# Fitting a nanobody to a Pseudomonas DUF2251 protein

The surface this nanobody covers on its target, a DUF2251 domain-containing protein from Pseudomonas, spans several strands and their neighboring loops. Hydrophobic and aromatic side chains lie there among many acidic ones.

Target sequence: MPIYLAAESELTVGQALVLEAPAEEGSFIVVFEDDGDTGYFYALDTAAEDNPIHDALHIYNAADVTDGHKPSMVKIGWAVDHRKAVLLINDFPHAVFDFDAKQGYCRSGFPPQIGKGWSEGGHQWDDAALNLFA

Starting nanobody: QVQLVESGGGLVQPGGSLRLSCVDSRSILSANFSNWYRQAPGKERELVAALIGRLFRLYADSVKGRFTISRDNAKNTVYLQMRDLKPEDTAVYYCNLIDRDNGEATPWGQGTQVTVSS

Co-folded model of the target and the binder:
């Protein structure tokens, strides 16, 4: 499925950054945050009544990243159906949300399932997730 | 059991301001999502504002530009600053916290009543 670039920013690991990418249609938003300590990718739904957070994916601990002082480029892409999102850092895929399957993928596999009905088998990375954007 | 206490509600004229507070009595949740909800009589509870992680703020369309969510981790307190209040904002306001790493939400508190007289 074709993708479009929804957001991009320069990233220095451990420096505060928020990069939001609402889907152009529907109620889904994805957000990358470096809070100074961790990098996380969140799946949100503005139509949700009780909990706006569907899923959360750990991307890195700032203390563990080598060469983190050098700038990187973080990008968020959406598939044209507005139901799949990818996080790229220096064009490398670090995370995927599939809103149809209700499944998140990240390289660390952390955290365990946080939302009922999302990522019931966990967050383990699967290269097949990239086929969503092929 | 984490128990949240909401406060700061009251009676206010249209156009007025209030600041709501939500205190985590156990002081234990450092990496949380923070949310404010409201429930008017005869209506379902609706999300008003959320602080996702430390930096990203999400607002209901009806309150954008008027309400601000913030968190003071040293005081384990989440705030909702409400400005330019309208009669439609009349409701009981509730907060909760959601643990980022396991998805557990704090139980609902008693809430705090906000009444905007028209």

All structures here are modeled, so every effect on binding is a prediction rather than a measurement. Numbering runs sequentially along each chain, and each step is compared with the current lead, the best design so far.

## Step 1: Positions 33, 53 and 54

Q: What happens on changing Phe33 to Tyr in CDR1, with Gly53 to Tyr and Arg54 to Tyr in CDR2?

A: The trio is predicted to impair binding severely. In the starting design, Phe33 rests against target Tyr42 and Ile53, Gly53 grazes target Glu33 and Tyr42, and Arg54's backbone hydrogen-bonds to that glutamate. The variant cannot be placed reliably, so contacts cannot identify a culprit.

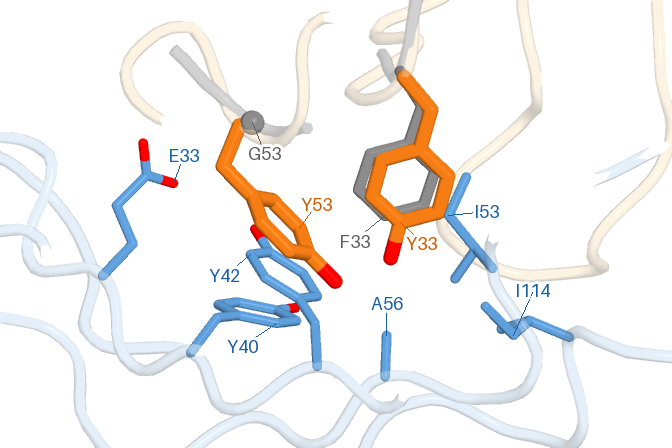
Phe33 to Tyr and Gly53 to Tyr, overlaid on the earlier pose near target Glu33, Tyr42 and Ile53, with old side chains gray, new ones orange and target residues blue. Throughout, dashed lines are the polar contacts of just the one model drawn; a bond that most other predictions lack is treated as absent in the text.

## Step 2: Positions 33 and 55

Q: How does Phe33 to Tyr fare alongside Leu55 to Val in CDR2?

A: This variant is far less likely to bind, by the model, and has no dependable pose. Leu55 normally sits against target Ala16, Val18 and Glu33. Valine may fall short of them, or tyrosine's hydroxyl may suit its hydrophobic surroundings poorly.

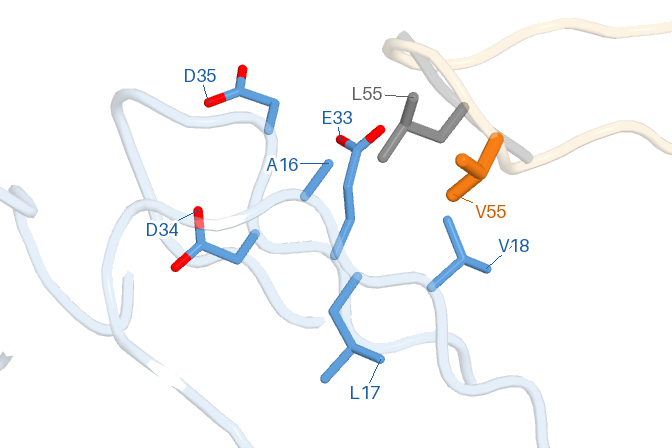
Leu55 to Val, overlaid on the earlier pose near target Ala16, Val18 and Glu33.

## Step 3: Positions 54, 102 and 103

Q: What about Arg54 to Tyr, plus Asn102 to Asp and Gly103 to Leu in CDR3?

A: The set is predicted to be harmless but no better, and is not kept. Tyr54 preserves the backbone bond to target Glu33, while Asp102 loses faint contacts with target Gln113 and Ile114. Leu103 gains packing against target Ile53 and Asp55 and a backbone bond to target Asn51. Gains and losses may cancel.

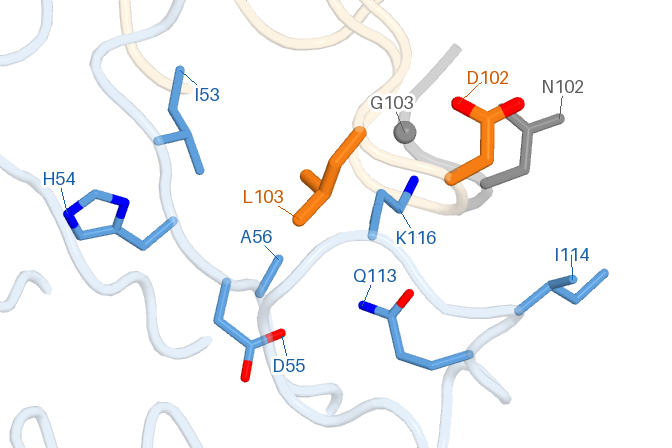
Gly103 to Leu and Asn102 to Asp beside target Ile53, Asp55 and Ile114.

## Step 4: Positions 56, 98 and 102

Q: What comes of Phe56 to Tyr in CDR2, with Ile98 to Val and Asn102 to Thr in CDR3?

A: Together they are predicted to improve binding, and all three enter the current lead. Tyr56 covers target Val18, Glu20, Val31 and Leu44, just as phenylalanine does. Val98 gives up glancing contacts with target Asn51 and Ile53, and Thr102 stays peripheral. These small shifts leave the gain unexplained.

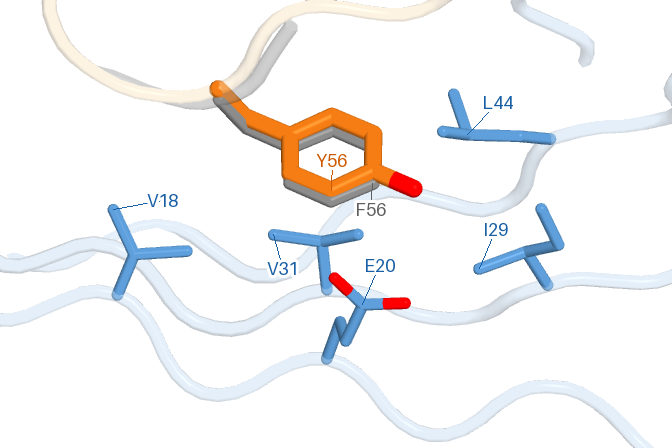
Phe56 to Tyr among target Val18, Glu20, Val31 and Leu44.

## Step 5: Position 102

Q: Does Thr102 to Leu make a difference?

A: Predicted binding is essentially unchanged, so threonine stays. It only brushes target Gln113 and Ile114, and leucine finds no lasting partner, suggesting that extra hydrophobic bulk has little to do here.

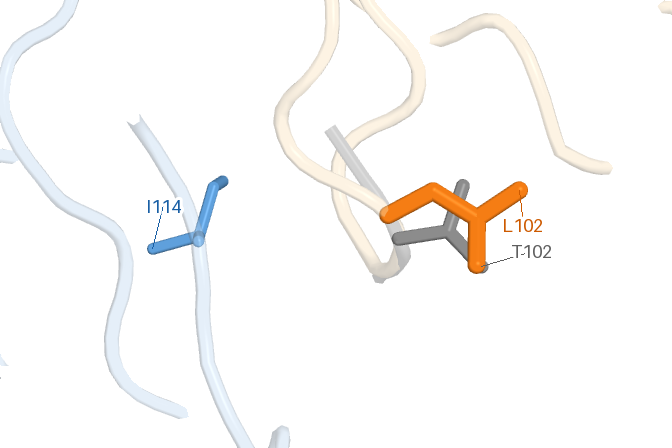
Thr102 to Leu near target Ile114.

## Step 6: Positions 54 and 55

Q: How does CDR2 take Arg54 to Asn and Leu55 to His?

A: The pair is predicted to be very harmful. Both backbone bonds to target Glu33 survive, but Asn54 loses arginine's hydrogen bond to the backbone of target Asp35. His55 adds a bond to target Glu33 while leaving target Ala16. Removing positive charge near acids, or making a hydrophobic contact polar, could be responsible.

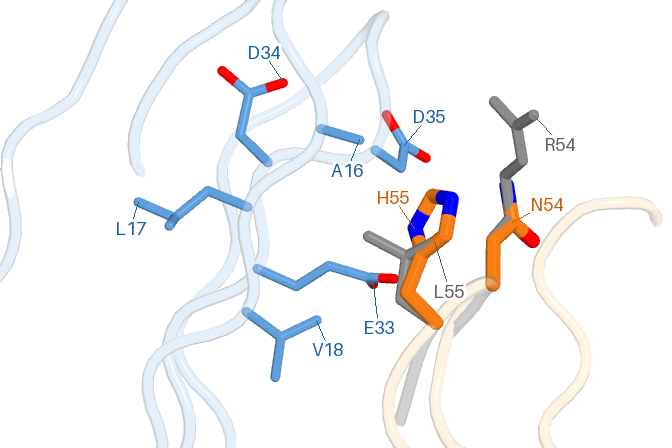
Arg54 to Asn and Leu55 to His beside target Ala16, Glu33 and Asp35.

## Step 7: Position 103

Q: What does Gly103 to Leu do alone?

A: It is predicted to be helpful and joins the current lead. Glycine scarcely reaches target Ile114, whereas leucine lies against target Asp55. Binder Asn35 and Tyr37 also gain contact with target Pro52. Leucine probably fills unused space, a benefit its companions in step 3 may mask.

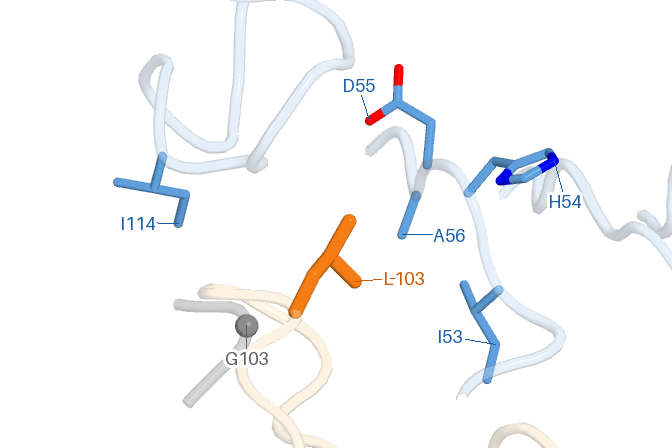
Gly103 to Leu near target Ile53, Asp55 and Ile114.

## Step 8: Position 53

Q: What follows from Gly53 to Val?

A: Valine is predicted to impair binding. Like glycine, it only skims the target, but neighboring Arg54 loses its backbone bond to target Glu33 and its salt bridge with target Asp35. Binder Ile52 also leaves target Leu44. A side chain here seems to displace the loop.

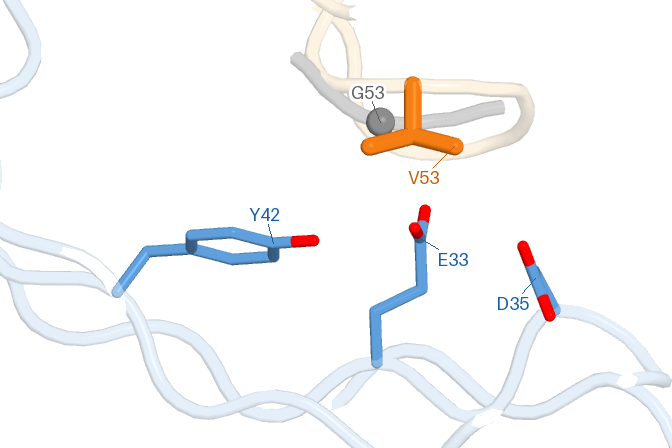
Gly53 to Val beside target Glu33, Asp35 and Tyr42.

## Step 9: Positions 55, 56 and 103

Q: What is the effect of Leu55 to Thr, Tyr56 to Asp and Leu103 to Glu?

A: By the model, binding becomes much less likely, and no clear pose emerges. In the current lead, Leu55 and Tyr56 cover target Val18, Tyr56 hydrogen-bonds to target Glu20, and Leu103 meets target Asp55. The substitutions plausibly sacrifice hydrophobic packing while setting acids beside acids.

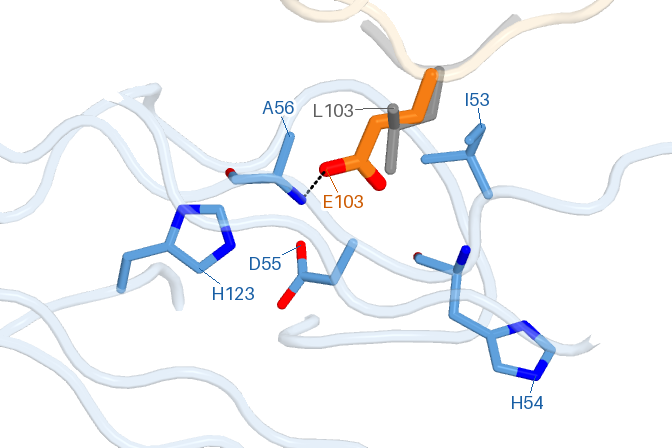
Leu103 to Glu with target Ile53, Asp55 and Ala56.

## Step 10: Positions 53 and 103

Q: How do Gly53 to Gln and Leu103 to Phe perform together?

A: They are predicted to be harmful, despite new contacts. Gln53 hydrogen-bonds to target Tyr42, and Phe103 spreads across target Ile53 through Ala56 and Ile114. Yet binder Arg54 again loses its backbone bond to target Glu33, hinting that loop geometry outweighs the added packing.

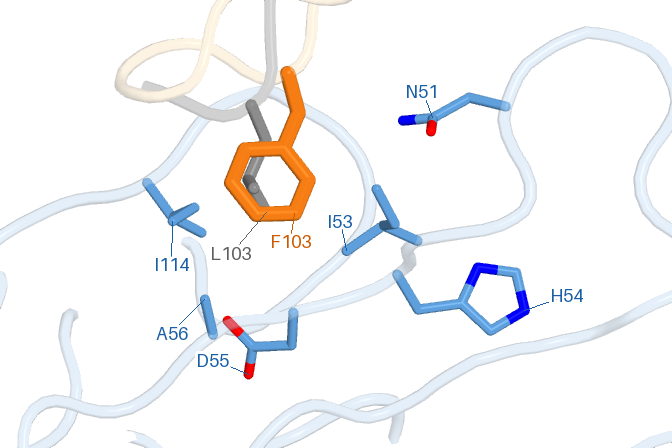
Leu103 to Phe near target Ile53, His54, Asp55 and Ile114.

## Step 11: Position 52

Q: What does Ile52 to Lys in CDR2 bring?

A: Lysine is predicted to impair binding sharply. Isoleucine nestles against target Tyr42, Leu44 and Ile53, and lysine trades all of that for a salt bridge with target Glu33. Binder Arg54 also loses its bridge to target Asp35. Even on an acidic surface, a charge pair apparently cannot replace this hydrophobic fit.

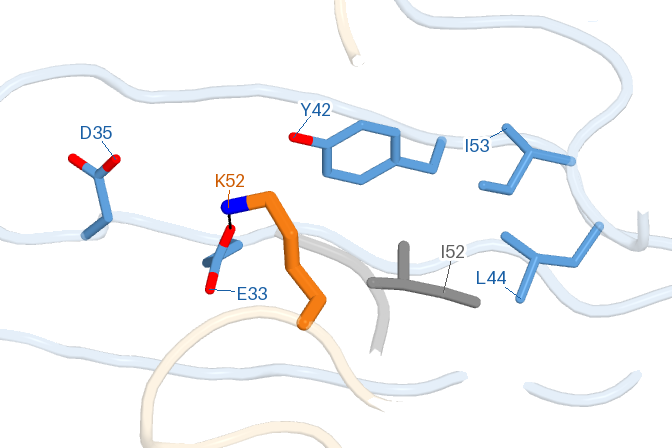
Ile52 to Lys among target Glu33, Tyr42, Leu44 and Ile53.

## Step 12: Position 53

Q: Where does Gly53 to Ile leave the design?

A: It is less likely to bind, by the model. Isoleucine makes only marginal contact, while binder Ile52 leaves target Leu44. Binder Tyr56 gains a backbone bond to target Glu33, but Arg54 loses its own, as with valine and glutamine. The loop probably depends on glycine's small size or flexibility.

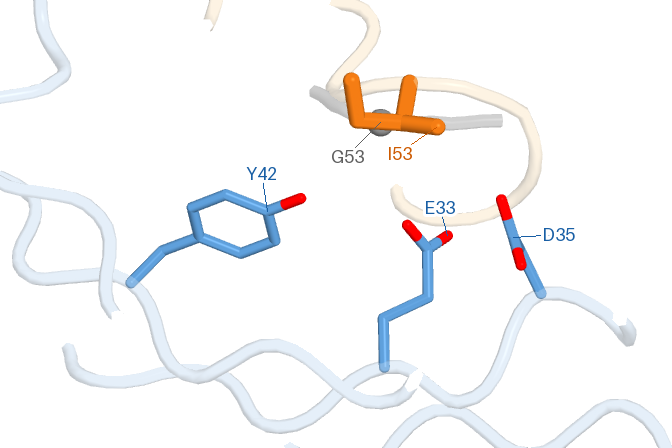
Gly53 to Ile beside target Glu33, Asp35 and Tyr42.

## Step 13: Positions 100 and 101

Q: What happens with Arg100 to Ala and Asp101 to Ala in CDR3?

A: The pair is predicted to improve binding and is carried forward. Gone are Arg100's contacts with target Thr38, Tyr40 and Tyr42, and Asp101's with target Tyr40, Phe110 and Pro111. The alanines hardly touch the target, but binder Leu58 gains target Pro52, and Leu103's backbone bonds to target Asn51. Smaller side chains may let the nanobody settle better.

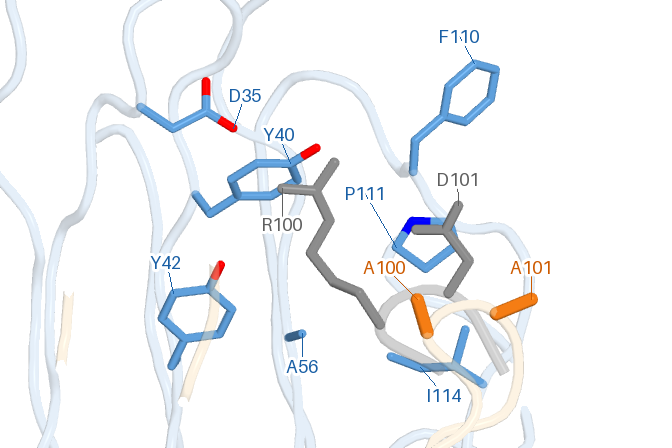
Arg100 to Ala and Asp101 to Ala near target Tyr40, Tyr42 and Phe110.

## Step 14: Positions 33, 35 and 56

Q: How about Phe33 to Tyr and Asn35 to Arg in CDR1, with Tyr56 to His?

A: This combination is predicted to be highly harmful, and its placement is uncertain. Arginine may crowd target Pro52, which Asn35 touches, and histidine may cover target Val18, Val31 and Leu44 less well than tyrosine. Every variant with binder Tyr33 lacks a reliable pose, though none tests it alone.

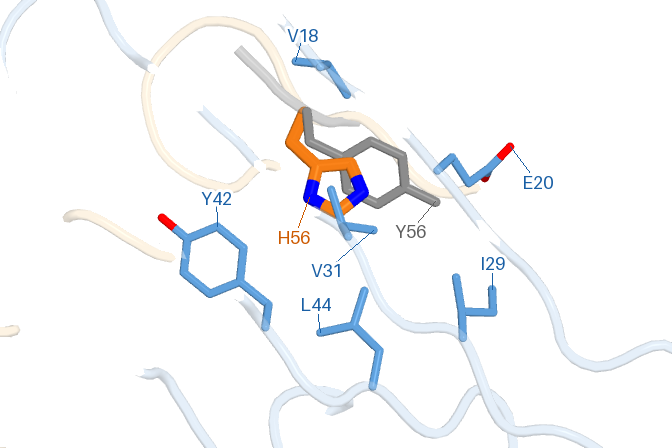
Tyr56 to His, overlaid on the earlier pose near target Val18, Glu20 and Leu44.

## Step 15: Positions 33, 103 and 104

Q: What results from Phe33 to Leu, with Leu103 to Val and Glu104 to Gln in CDR3?

A: They are predicted to impair binding greatly. Leu33 keeps target Ile53 but loses target Tyr42. Val103 also retains only target Ile53, dropping leucine's contacts with target Asn51, Asp55, Ala56 and Ile114. Gln104, like glutamate, merely grazes target Lys116, so reduced packing is the likelier cause.

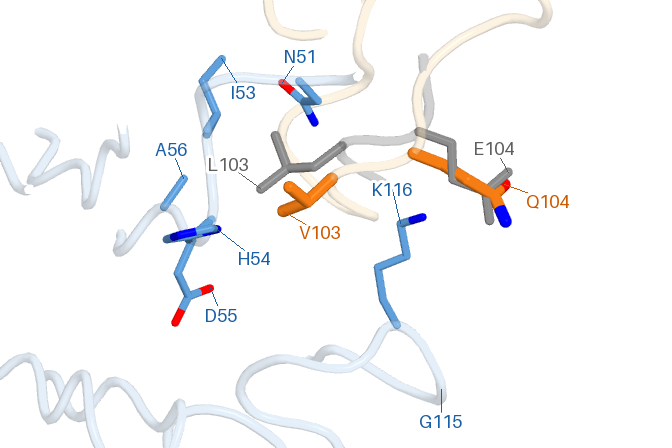
Leu103 to Val and Glu104 to Gln near target Ile53, Asp55 and Lys116.

## What this target wants

The best design is the lead from step 13, predicted to bind far better than the start. It carries Phe56 to Tyr, Ile98 to Val, Arg100 to Ala, Asp101 to Ala, Asn102 to Thr and Gly103 to Leu.

Final nanobody: QVQLVESGGGLVQPGGSLRLSCVDSRSILSANFSNWYRQAPGKERELVAALIGRLYRLYADSVKGRFTISRDNAKNTVYLQMRDLKPEDTAVYYCNLVDAATLEATPWGQGTQVTVSS

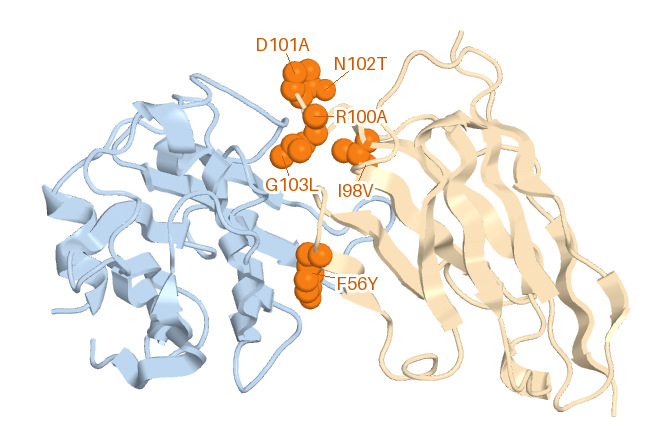
The final complex, with the target pale blue, the binder pale orange and side chains that differ from the start as orange spheres.

The predictions favor a hydrophobic center: binder Phe33 and Ile52 against target Tyr42 and Ile53, with binder Leu55 and Tyr56 over the patch around target Val18. They favor glycine at binder position 53, beside an Arg54 that bonds through its backbone to target Glu33 and pairs with target Asp35 and Asp37. Framework Tyr37 holds the target loop from Ala48 to Pro52.

In CDR3, the model prefers leucine at 103 and alanines at 100 and 101, tested only as a pair, while 102 appears tolerant. It argues against bulk at binder position 53, lysine at 52 and, judging from combined substitutions, smaller or more polar replacements for Phe33, Leu55, Tyr56 and Leu103.